A tryptophan sitting just ahead of the active-site cysteines is the landmark of this site on thiol reductase thioredoxin from Bacillales. The binder facing it is a helical, 91-residue minibinder. Every structure and binding outcome here is computed, and nothing has been measured.

Target sequence: MTTSTRIESRDSFKETIQTETPVAVEFSAGWCPDCRRLDMFMDDVLNHFDNLPLHKVDTEQLPDITSEQEVMGIPSILVFQNGEKIGHLHSADAKTPDQVSEFFSKYY

Starting binder: RKEEIMMEYLNLWDRESNTTADQLYRALENKELPREPSLKSWRKLIRFLEEVEEEEEDEEIREFAREIKEGVRKFIRWVRRMWRMLKRRLR

Computed backbone of the complex, before any changes:
């Protein structure tokens, strides 16, 4: 069972990242082929991590948040805790289910 | 014909999108502004798609070419936005 939700505003982003437990945020866009590829296998990855809270940001909808978080390629997966970025998976390292699973295992 | 268009886009994406991202991440990591990322290959793809739009009689193929062209333009804008942000921050 996945728990992904879409973040559509700066206020919602700020609220989402203020949790004591780690929260994951995927930065992506519909025009991005790698982002679509990631979406195709993300459910399989999430099944290994019972109840991992994954959220999504559309970089076209929230470009200022995207640049503030230093996302230089998409897709990227960032992990936050208490409002701080504690993990950042670059797009070049988010190509396979194993790569993404290994990243998540650092936090879950 | 749609397959040909899609293969051109995917091959370019696979070849160049992560190279461009790596340049920008290295600039942040090293606190050094690199050369502006080249968008030449992406502009060539746009020209190819414009030729498809002019030459193809099949409206579905023309619409598909327009759709891919829009995606490429969004990628170009995104690269330029990130580059401008880096210029401000690292200067």
């Amino acid at each position: 069972m996945t728990t992904s939700t879409r973040i559509e505003s700066r206020d919602s982003f700020k609220e989402t990242i203020q949790t004591e437990t780690p929260v994951a945020v995927e930065f992506s866009a519909g025009w991005c082929p790698d982002c679509r590829r990631l979406d195709m296998f993300m459910d399989d990855v999430l099944n290994h991590f019972d109840n991992l809270p994954l959220h999504k940001v559309d970089t076209e909808q929230l470009p200022d948040i995207t640049s503030e978080q230093e996302v230089m390629g998409i897709p990227s997966i960032l992990v936050f805790q208490n409002g701080e970025k504690i993990g950042h998976l670059h797009s070049a390292d988010a190509k396979t289910p194993d790569q993404v699973s290994e990243f998540f295992s650092k936090y879950y | 014909r749609k397959e040909e268009i899609m293969m051109e886009y995917l091959n370019l994406w696979d070849r160049e999108s992560n190279t461009t991202a790596d340049q920008l991440y290295r600039a942040l990591e090293n606190k050094e502004l690199p050369r502006e990322p080249s968008l030449k290959s992406w502009r060539k793809l746009i020209r190819f798609l414009e030729e498809v739009e002019e030459e193809e009689e099949d409206e579905e193929i023309r619409e598909f070419a327009r759709e891919i062209k829009e995606g490429v333009r969004k990628f170009i804008r995104w690269v330029r936005r990130m580059w401008r942000m880096l210029k401000r921050r690292l200067r």

Binder helix 1 runs past target Trp31, Pro33, Asp34 and Arg37, then reaches target Met72 and His90. Binder helix 3 also touches target Trp31 and Met72, along with Pro63, Ser67 and Glu70. All mutations are in the binder, and each step is compared with the reference, meaning the best design so far.

## Step 1: positions 14 and 25

Asp14Met + Tyr25Phe is predicted to be strongly deleterious. Binder Asp14 forms a salt bridge with target Arg37, despite lying near the like-charged Asp34. Binder Tyr25 hydrogen-bonds to target Ser76, His88 and the Met72 backbone. Both polar groups disappear, but the variant cannot be placed reliably on the target and neither mutation can be singled out.

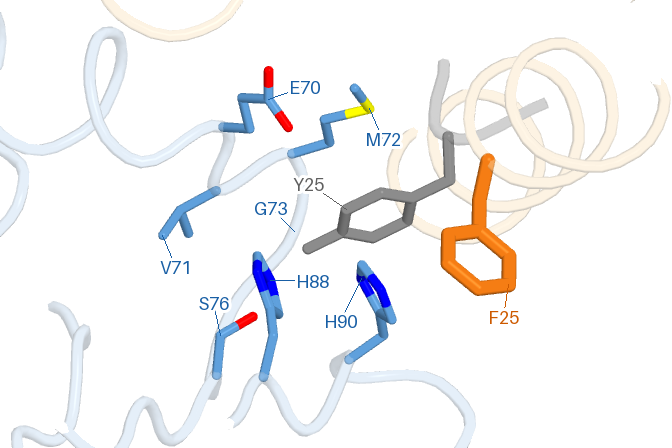
Tyr25Phe near target Met72, Ser76, His88 and His90, with the old side chain gray, the new one orange and target residues blue. The close-ups each come from a single predicted structure, whose polar contacts are dashed; the text follows the consensus of the predictions, so the two can differ.

## Step 2: positions 9 and 74

With Tyr9Arg + Lys74Glu, the design is predicted to bind far more weakly. Binder Tyr9 hydrogen-bonds to the backbone of target Trp31 and rests against Pro33, while binder Lys74 touches Trp31 from helix 3. No dependable complex emerges, so disruption around that tryptophan is only a plausible explanation.

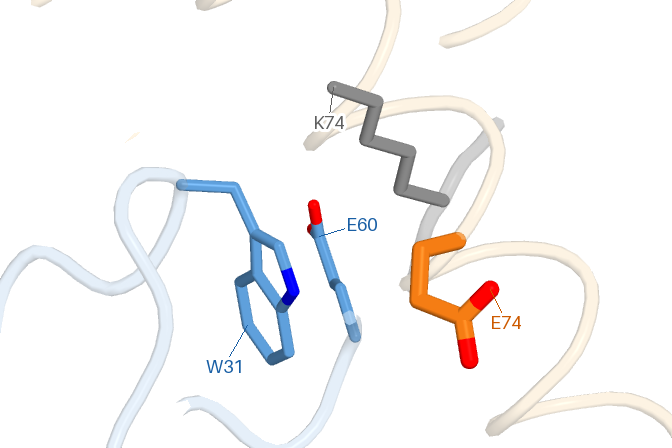
Lys74Glu beside target Trp31 and Glu60.

## Step 3: positions 25 and 82

Tyr25Gln + Met82Val is predicted to be neutral, so the starting design remains the reference. Binder Gln25 still contacts target Met72 and His90, without the tyrosine's hydrogen bonds. Binder Val82 keeps target Met72 but loses Ser67. The Tyr25 bonds seem dispensable here, although a new hydrogen bond from binder Asn18 to target Lys95 may compensate.

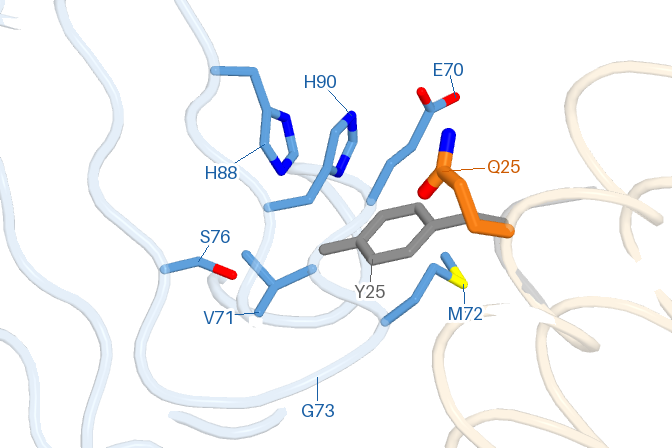
Tyr25Gln among target Met72, Ser76, His88 and His90.

## Step 4: positions 10 and 75

Leu10Glu + Phe75Val is predicted to improve binding, and both mutations enter the reference. In helix 1, Glu10 retains the leucine's contact with target Pro33 and adds a salt bridge to Arg37. In helix 3, the smaller Val75 still reaches target Trp31. Binder Asn18 also switches its hydrogen bond from target Ser91 to Lys95. The new charge pair is an attractive explanation, but it is not tested alone.

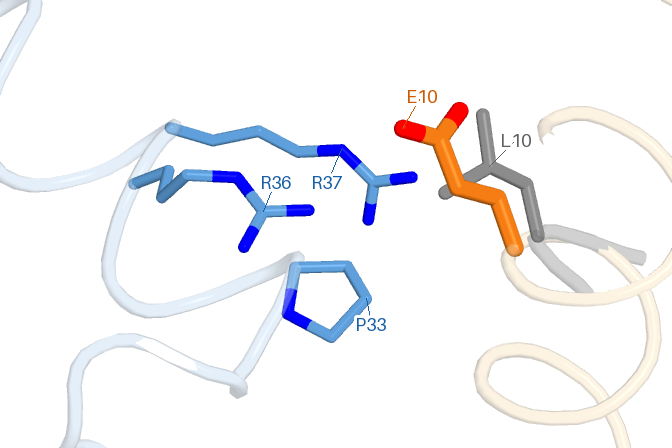
Leu10Glu with target Pro33, Arg36 and Arg37.

## Step 5: position 9

Tyr9Phe is computed to be highly unfavorable. The ring stays against target Pro33, but without a hydroxyl it cannot bond to the Trp31 backbone. Farther along helix 1, binder Tyr25 loses its hydrogen bonds to target Met72 and His88. This suggests that the Tyr9 hydroxyl helps position the whole helix.

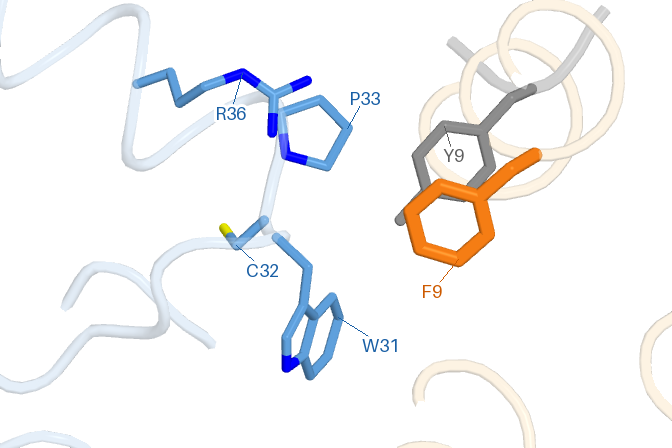
Tyr9Phe next to target Trp31, Cys32 and Pro33.

## Step 6: positions 21 and 78

Ala21Ile + Trp78Ile is far inferior by the score. In the reference, binder Trp78 spreads across target Trp31, Thr59, Thr66 and the loop from Val71 to Ile74. Binder Ala21 only grazes target Met72, Gly73 and Ser91. Removing the broad indole could leave a gap, and enlarging the alanine could crowd the loop, but the variant's placement is too uncertain to tell.

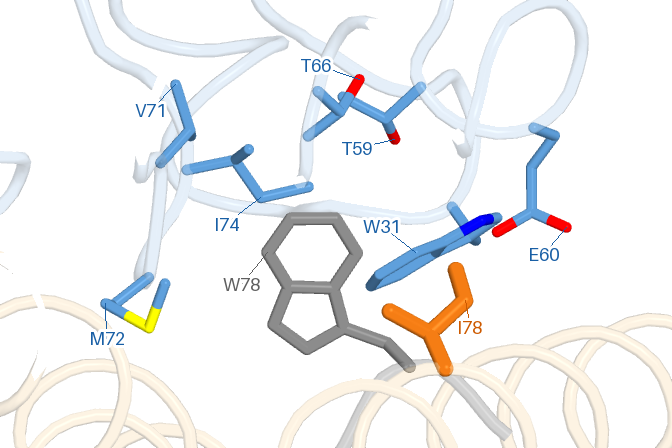
Trp78Ile overlaid on the reference pose, with target Trp31, Thr59, Thr66, Met72 and Ile74.

## Step 7: positions 25 and 28

Tyr25Phe + Leu28Glu is predicted to impair binding severely. Binder Phe25 keeps only target His90, giving up Met72 and the hydrogen bond to His88. Binder Leu28 lies against target Glu70, whereas Glu28 finds no lasting partner. Repulsion between the glutamates may contribute, though its effect cannot be separated from that of the lost hydroxyl.

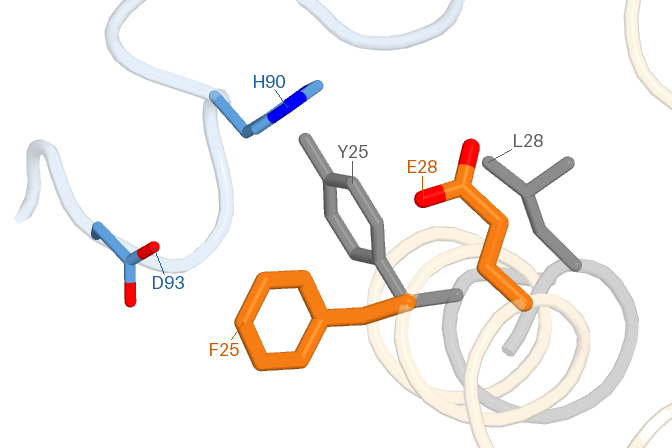
Tyr25Phe + Leu28Glu near target His90 and Asp93, with the old binder overlaid on the new pose.

## Step 8: position 18

The Asn18Gly variant is predicted to bind more weakly. Binder Asn18 touches target Ala92 and hydrogen-bonds to Lys95, and glycine does neither. Binder Tyr25 also loses its bonds to target Met72 and His88. Besides removing contacts, glycine may loosen helix 1 by making its backbone more flexible.

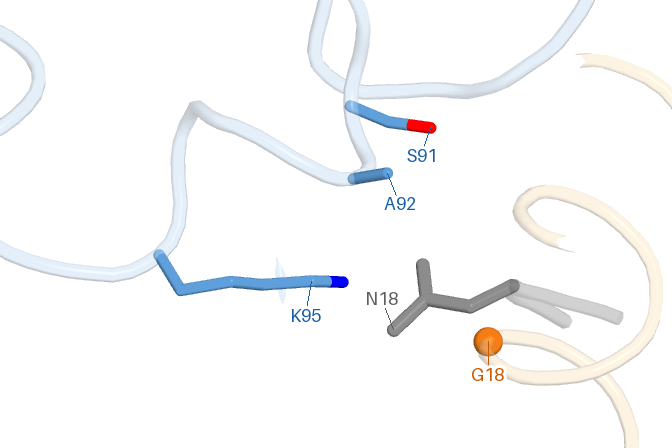
Asn18Gly facing target Ser91, Ala92 and Lys95.

## Step 9: positions 74 and 82

Lys74Arg + Met82Tyr is computed to be very unfavorable. Binder Arg74 touches target Trp31 as the lysine does. Binder Tyr82 keeps target Met72, reaches Thr66 and hydrogen-bonds to the Val71 backbone. However, binder Trp78, Leu86 and Tyr25 lose their respective contacts with target Thr66, Met72 and His88. The bulky ring may gain its contacts at its neighbors' expense, although the arginine could also matter.

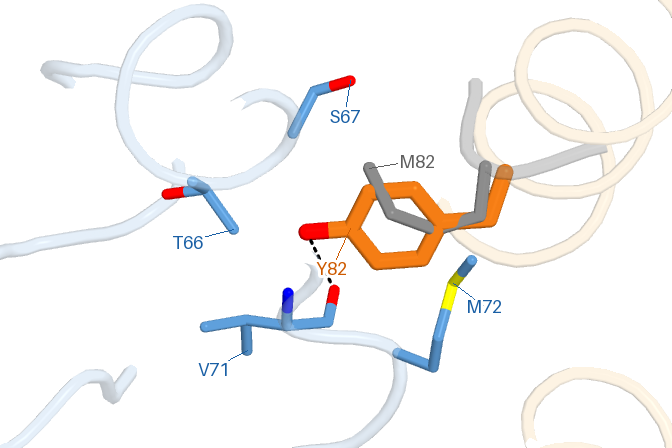
Met82Tyr alongside target Thr66, Ser67, Val71 and Met72.

## Step 10: position 89

Arg89Leu is predicted to be deleterious. Near the end of helix 3, binder Arg89 forms a salt bridge with target Glu70, while the shorter, uncharged leucine makes no persistent contact. Binder Arg81 also leaves target Pro63, and binder Tyr25 loses its bond to target His88. The charge pair probably helps secure this end of the helix.

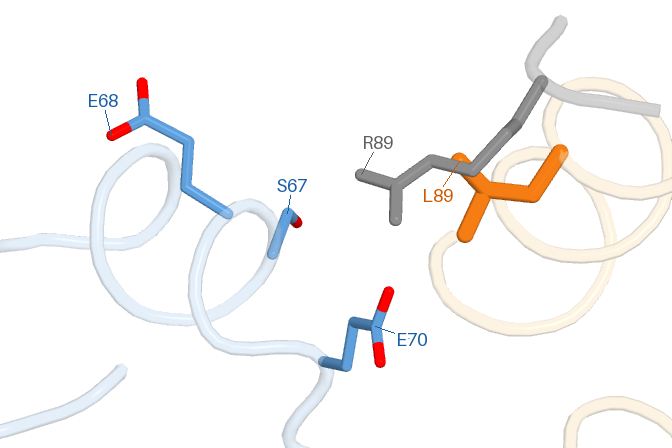
Arg89Leu near target Ser67, Glu68 and Glu70.

## Step 11: position 24

With Leu24Phe, the design is predicted to bind more tightly and becomes the reference. Both side chains contact target Met72 from helix 1. With the ring present, binder Leu28 also reaches that methionine, and binder Tyr25 settles against target His88. Aromatic rings pair well with methionine's polarizable sulfur, so a snugger enclosure of Met72 is a reasonable reading.

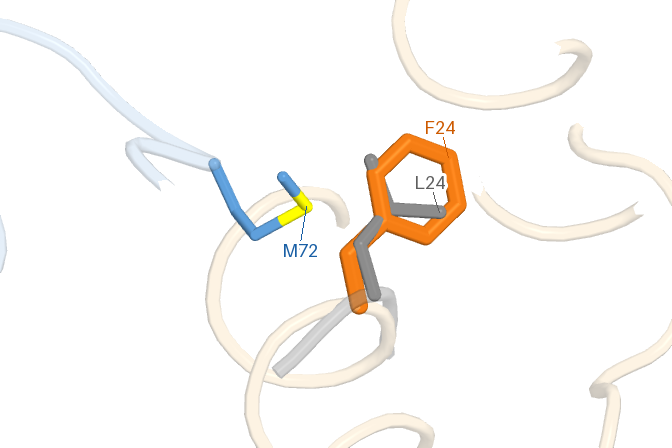
Leu24Phe beside target Met72.

## Step 12: position 89

Arg89Lys is essentially level by the score, and the reference keeps its arginine. Binder Lys89 preserves the salt bridge to target Glu70 and lies against that residue, but lacks the arginine's hydrogen bond to the Ser67 backbone. Taken with step 10, this suggests that positive charge matters more than the exact side chain.

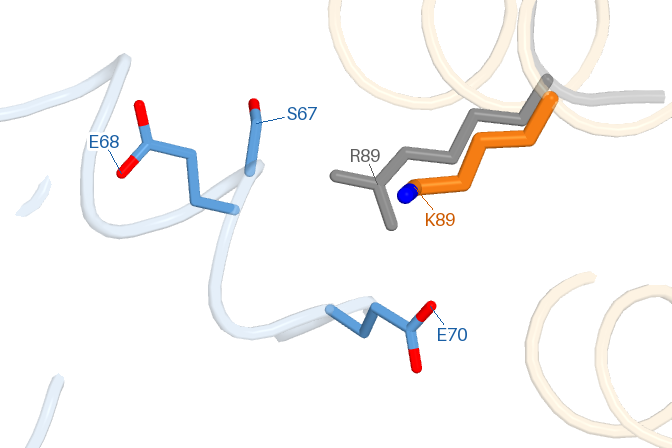
Arg89Lys with target Ser67, Glu68 and Glu70.

## Step 13: position 9

Tyr9Ile is predicted to impair binding greatly. Isoleucine offers neither the ring that covers target Pro33 nor the hydroxyl that reaches the Trp31 backbone. There is no trustworthy bound arrangement to inspect, but the result agrees with step 5: hydrophobicity alone appears insufficient here.

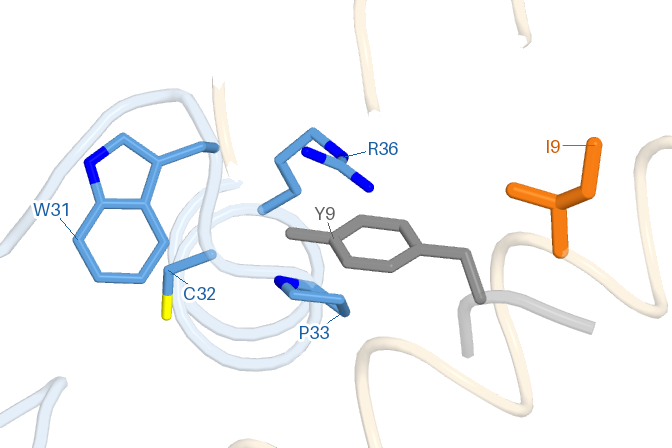
Tyr9Ile overlaid on the reference pose, near target Trp31, Cys32 and Pro33.

## Step 14: positions 17 and 89

Ser17Thr + Arg89Met is predicted to be highly deleterious. Binder Ser17 just brushes target Asp34, and Thr17 has no stable contact. Binder Met89 touches target Glu70 but loses the salt bridge and the bond to the Ser67 backbone, while binder Leu86 leaves target Met72. Lost charge fits the earlier pattern, and the beta-branched threonine may add a cost within helix 1.

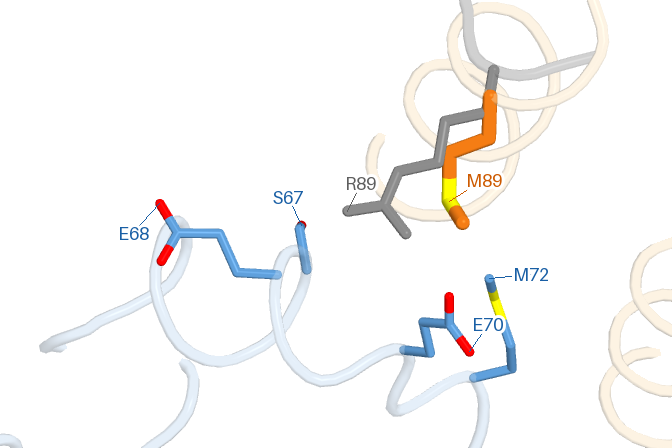
Arg89Met among target Ser67, Glu70 and Met72.

## Step 15: position 28

By the score, Leu28Trp is much inferior. Binder Trp28 keeps the leucine's contacts with target Glu70 and Met72 and even adds a hydrogen bond to Glu70. Nearby, though, binder Tyr25 loses both packing and hydrogen bonding with target His88. The indole may be too large to fit without shifting its neighbor.

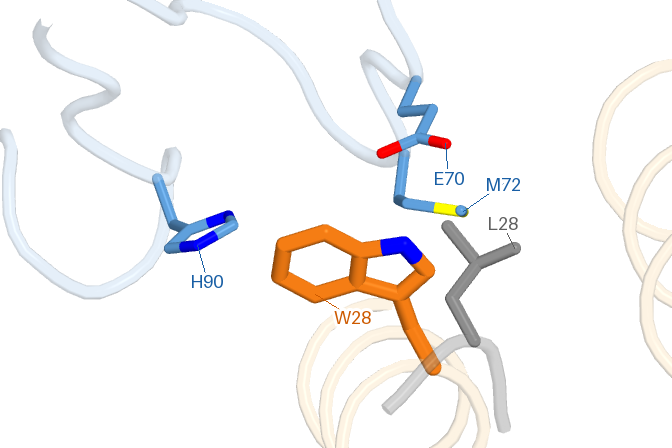
Leu28Trp beside target Glu70, Met72 and His90.

## Step 16: positions 8 and 82

Glu8Ala + Met82Asn is predicted to be beneficial, and the pair is carried forward. Binder Asn82 stays against target Met72 and adds a hydrogen bond to its backbone, as a compact amide is well suited to do. Binder Asn18 gains packing with target Ser91 but loses its bond to Lys95. Binder position 8 has no regular target contact before or after. Asn82 therefore offers the more visible explanation, but helix-favoring alanine could help indirectly.

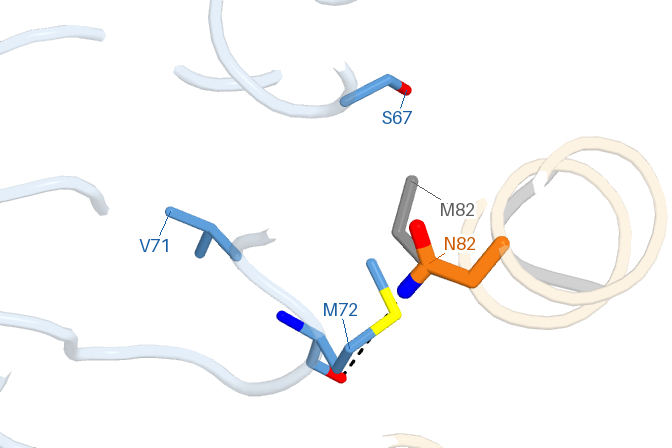
Met82Asn near target Ser67, Val71 and Met72.

## Step 17: positions 78 and 89

Trp78Phe + Arg89Lys is computed to be unfavorable. Binder Phe78 retains target Trp31, Met72, Gly73 and Ile74 but no longer reaches Thr59, Thr66 or Val71. Binder Lys89 maintains the salt bridge to target Glu70. Since that mutation is neutral alone in step 12, on an earlier reference, the smaller ring is the likelier cause.

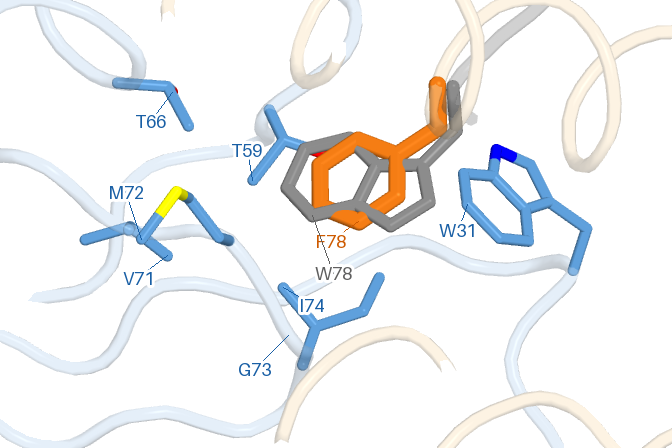
Trp78Phe among target Trp31, Thr59, Thr66 and Val71 through Ile74.

## Step 18: positions 18 and 82

The Asn18His + Asn82Tyr variant is predicted to bind much more weakly. Binder His18 keeps target Ser91 and Ala92, adding contact with Lys95 and a hydrogen bond to Asp34. Binder Tyr82 touches target Ser67 and Met72 but forfeits the backbone bond, and binder Trp78 loses target Thr59, Thr66 and Val71. As in step 9, tyrosine may crowd the tryptophan, though neither step isolates it.

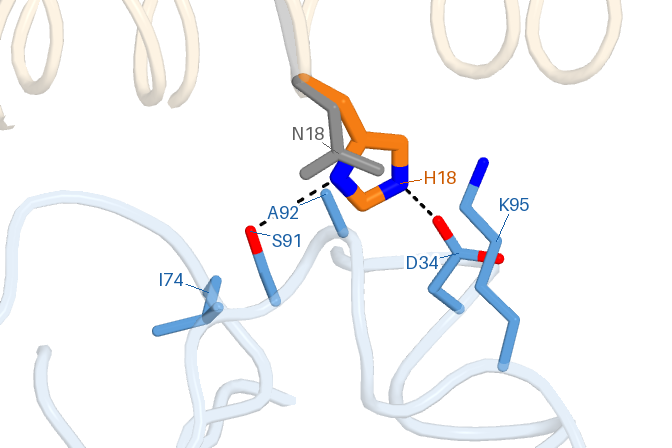
Asn18His with target Asp34, Ser91, Ala92 and Lys95.

## What this target wants

The best design is the one from step 16, carrying Glu8Ala + Leu10Glu + Leu24Phe + Phe75Val + Met82Asn. It is far superior to the start by the score, and its interface is predicted with confidence.

Final binder: RKEEIMMAYENLWDRESNTTADQFYRALENKELPREPSLKSWRKLIRFLEEVEEEEEDEEIREFAREIKEGVRKVIRWVRRNWRMLKRRLR

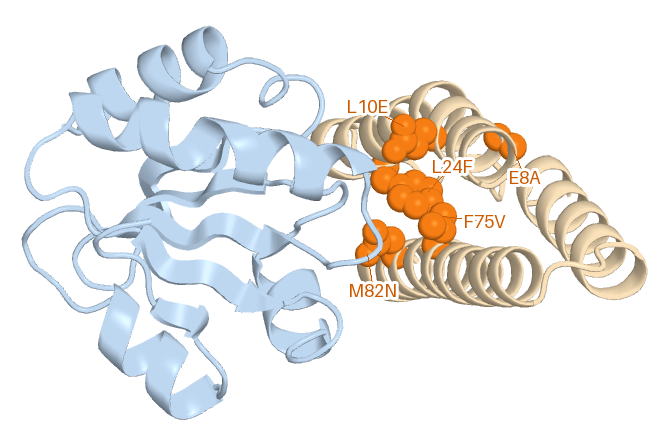
The final complex, with the target pale blue, the binder pale orange and side chains that differ from the start as orange spheres.

Around target Trp31, the predictions favor tyrosine at binder position 9, with its hydroxyl on the target backbone, and tryptophan at 78, broad enough to reach target Thr59 and Thr66. Binder Trp13 also covers the active-site loop, but is never varied.

Around target Met72, they favor phenylalanine at binder position 24 and leucine at 28. Tyrosine at 25 and asparagine at 82 hydrogen-bond to that loop's backbone, though the evidence for both comes from paired mutations, and glutamine with valine at those positions is tolerated.

Toward the edges, the favored design has a positive side chain at binder position 89 for target Glu70, and asparagine at 18 for target Ser91 and Ala92. Binder Glu10, introduced together with Val75, ends up forming salt bridges with target Arg36 and Arg37.

The predictions argue against removing the hydroxyl at binder position 9, shrinking 78, neutralizing 89, or placing glycine at 18, tryptophan at 28 and probably tyrosine at 82. A bulkier side chain can add a hydrogen bond and still lower predicted affinity, so check what its neighbors lose.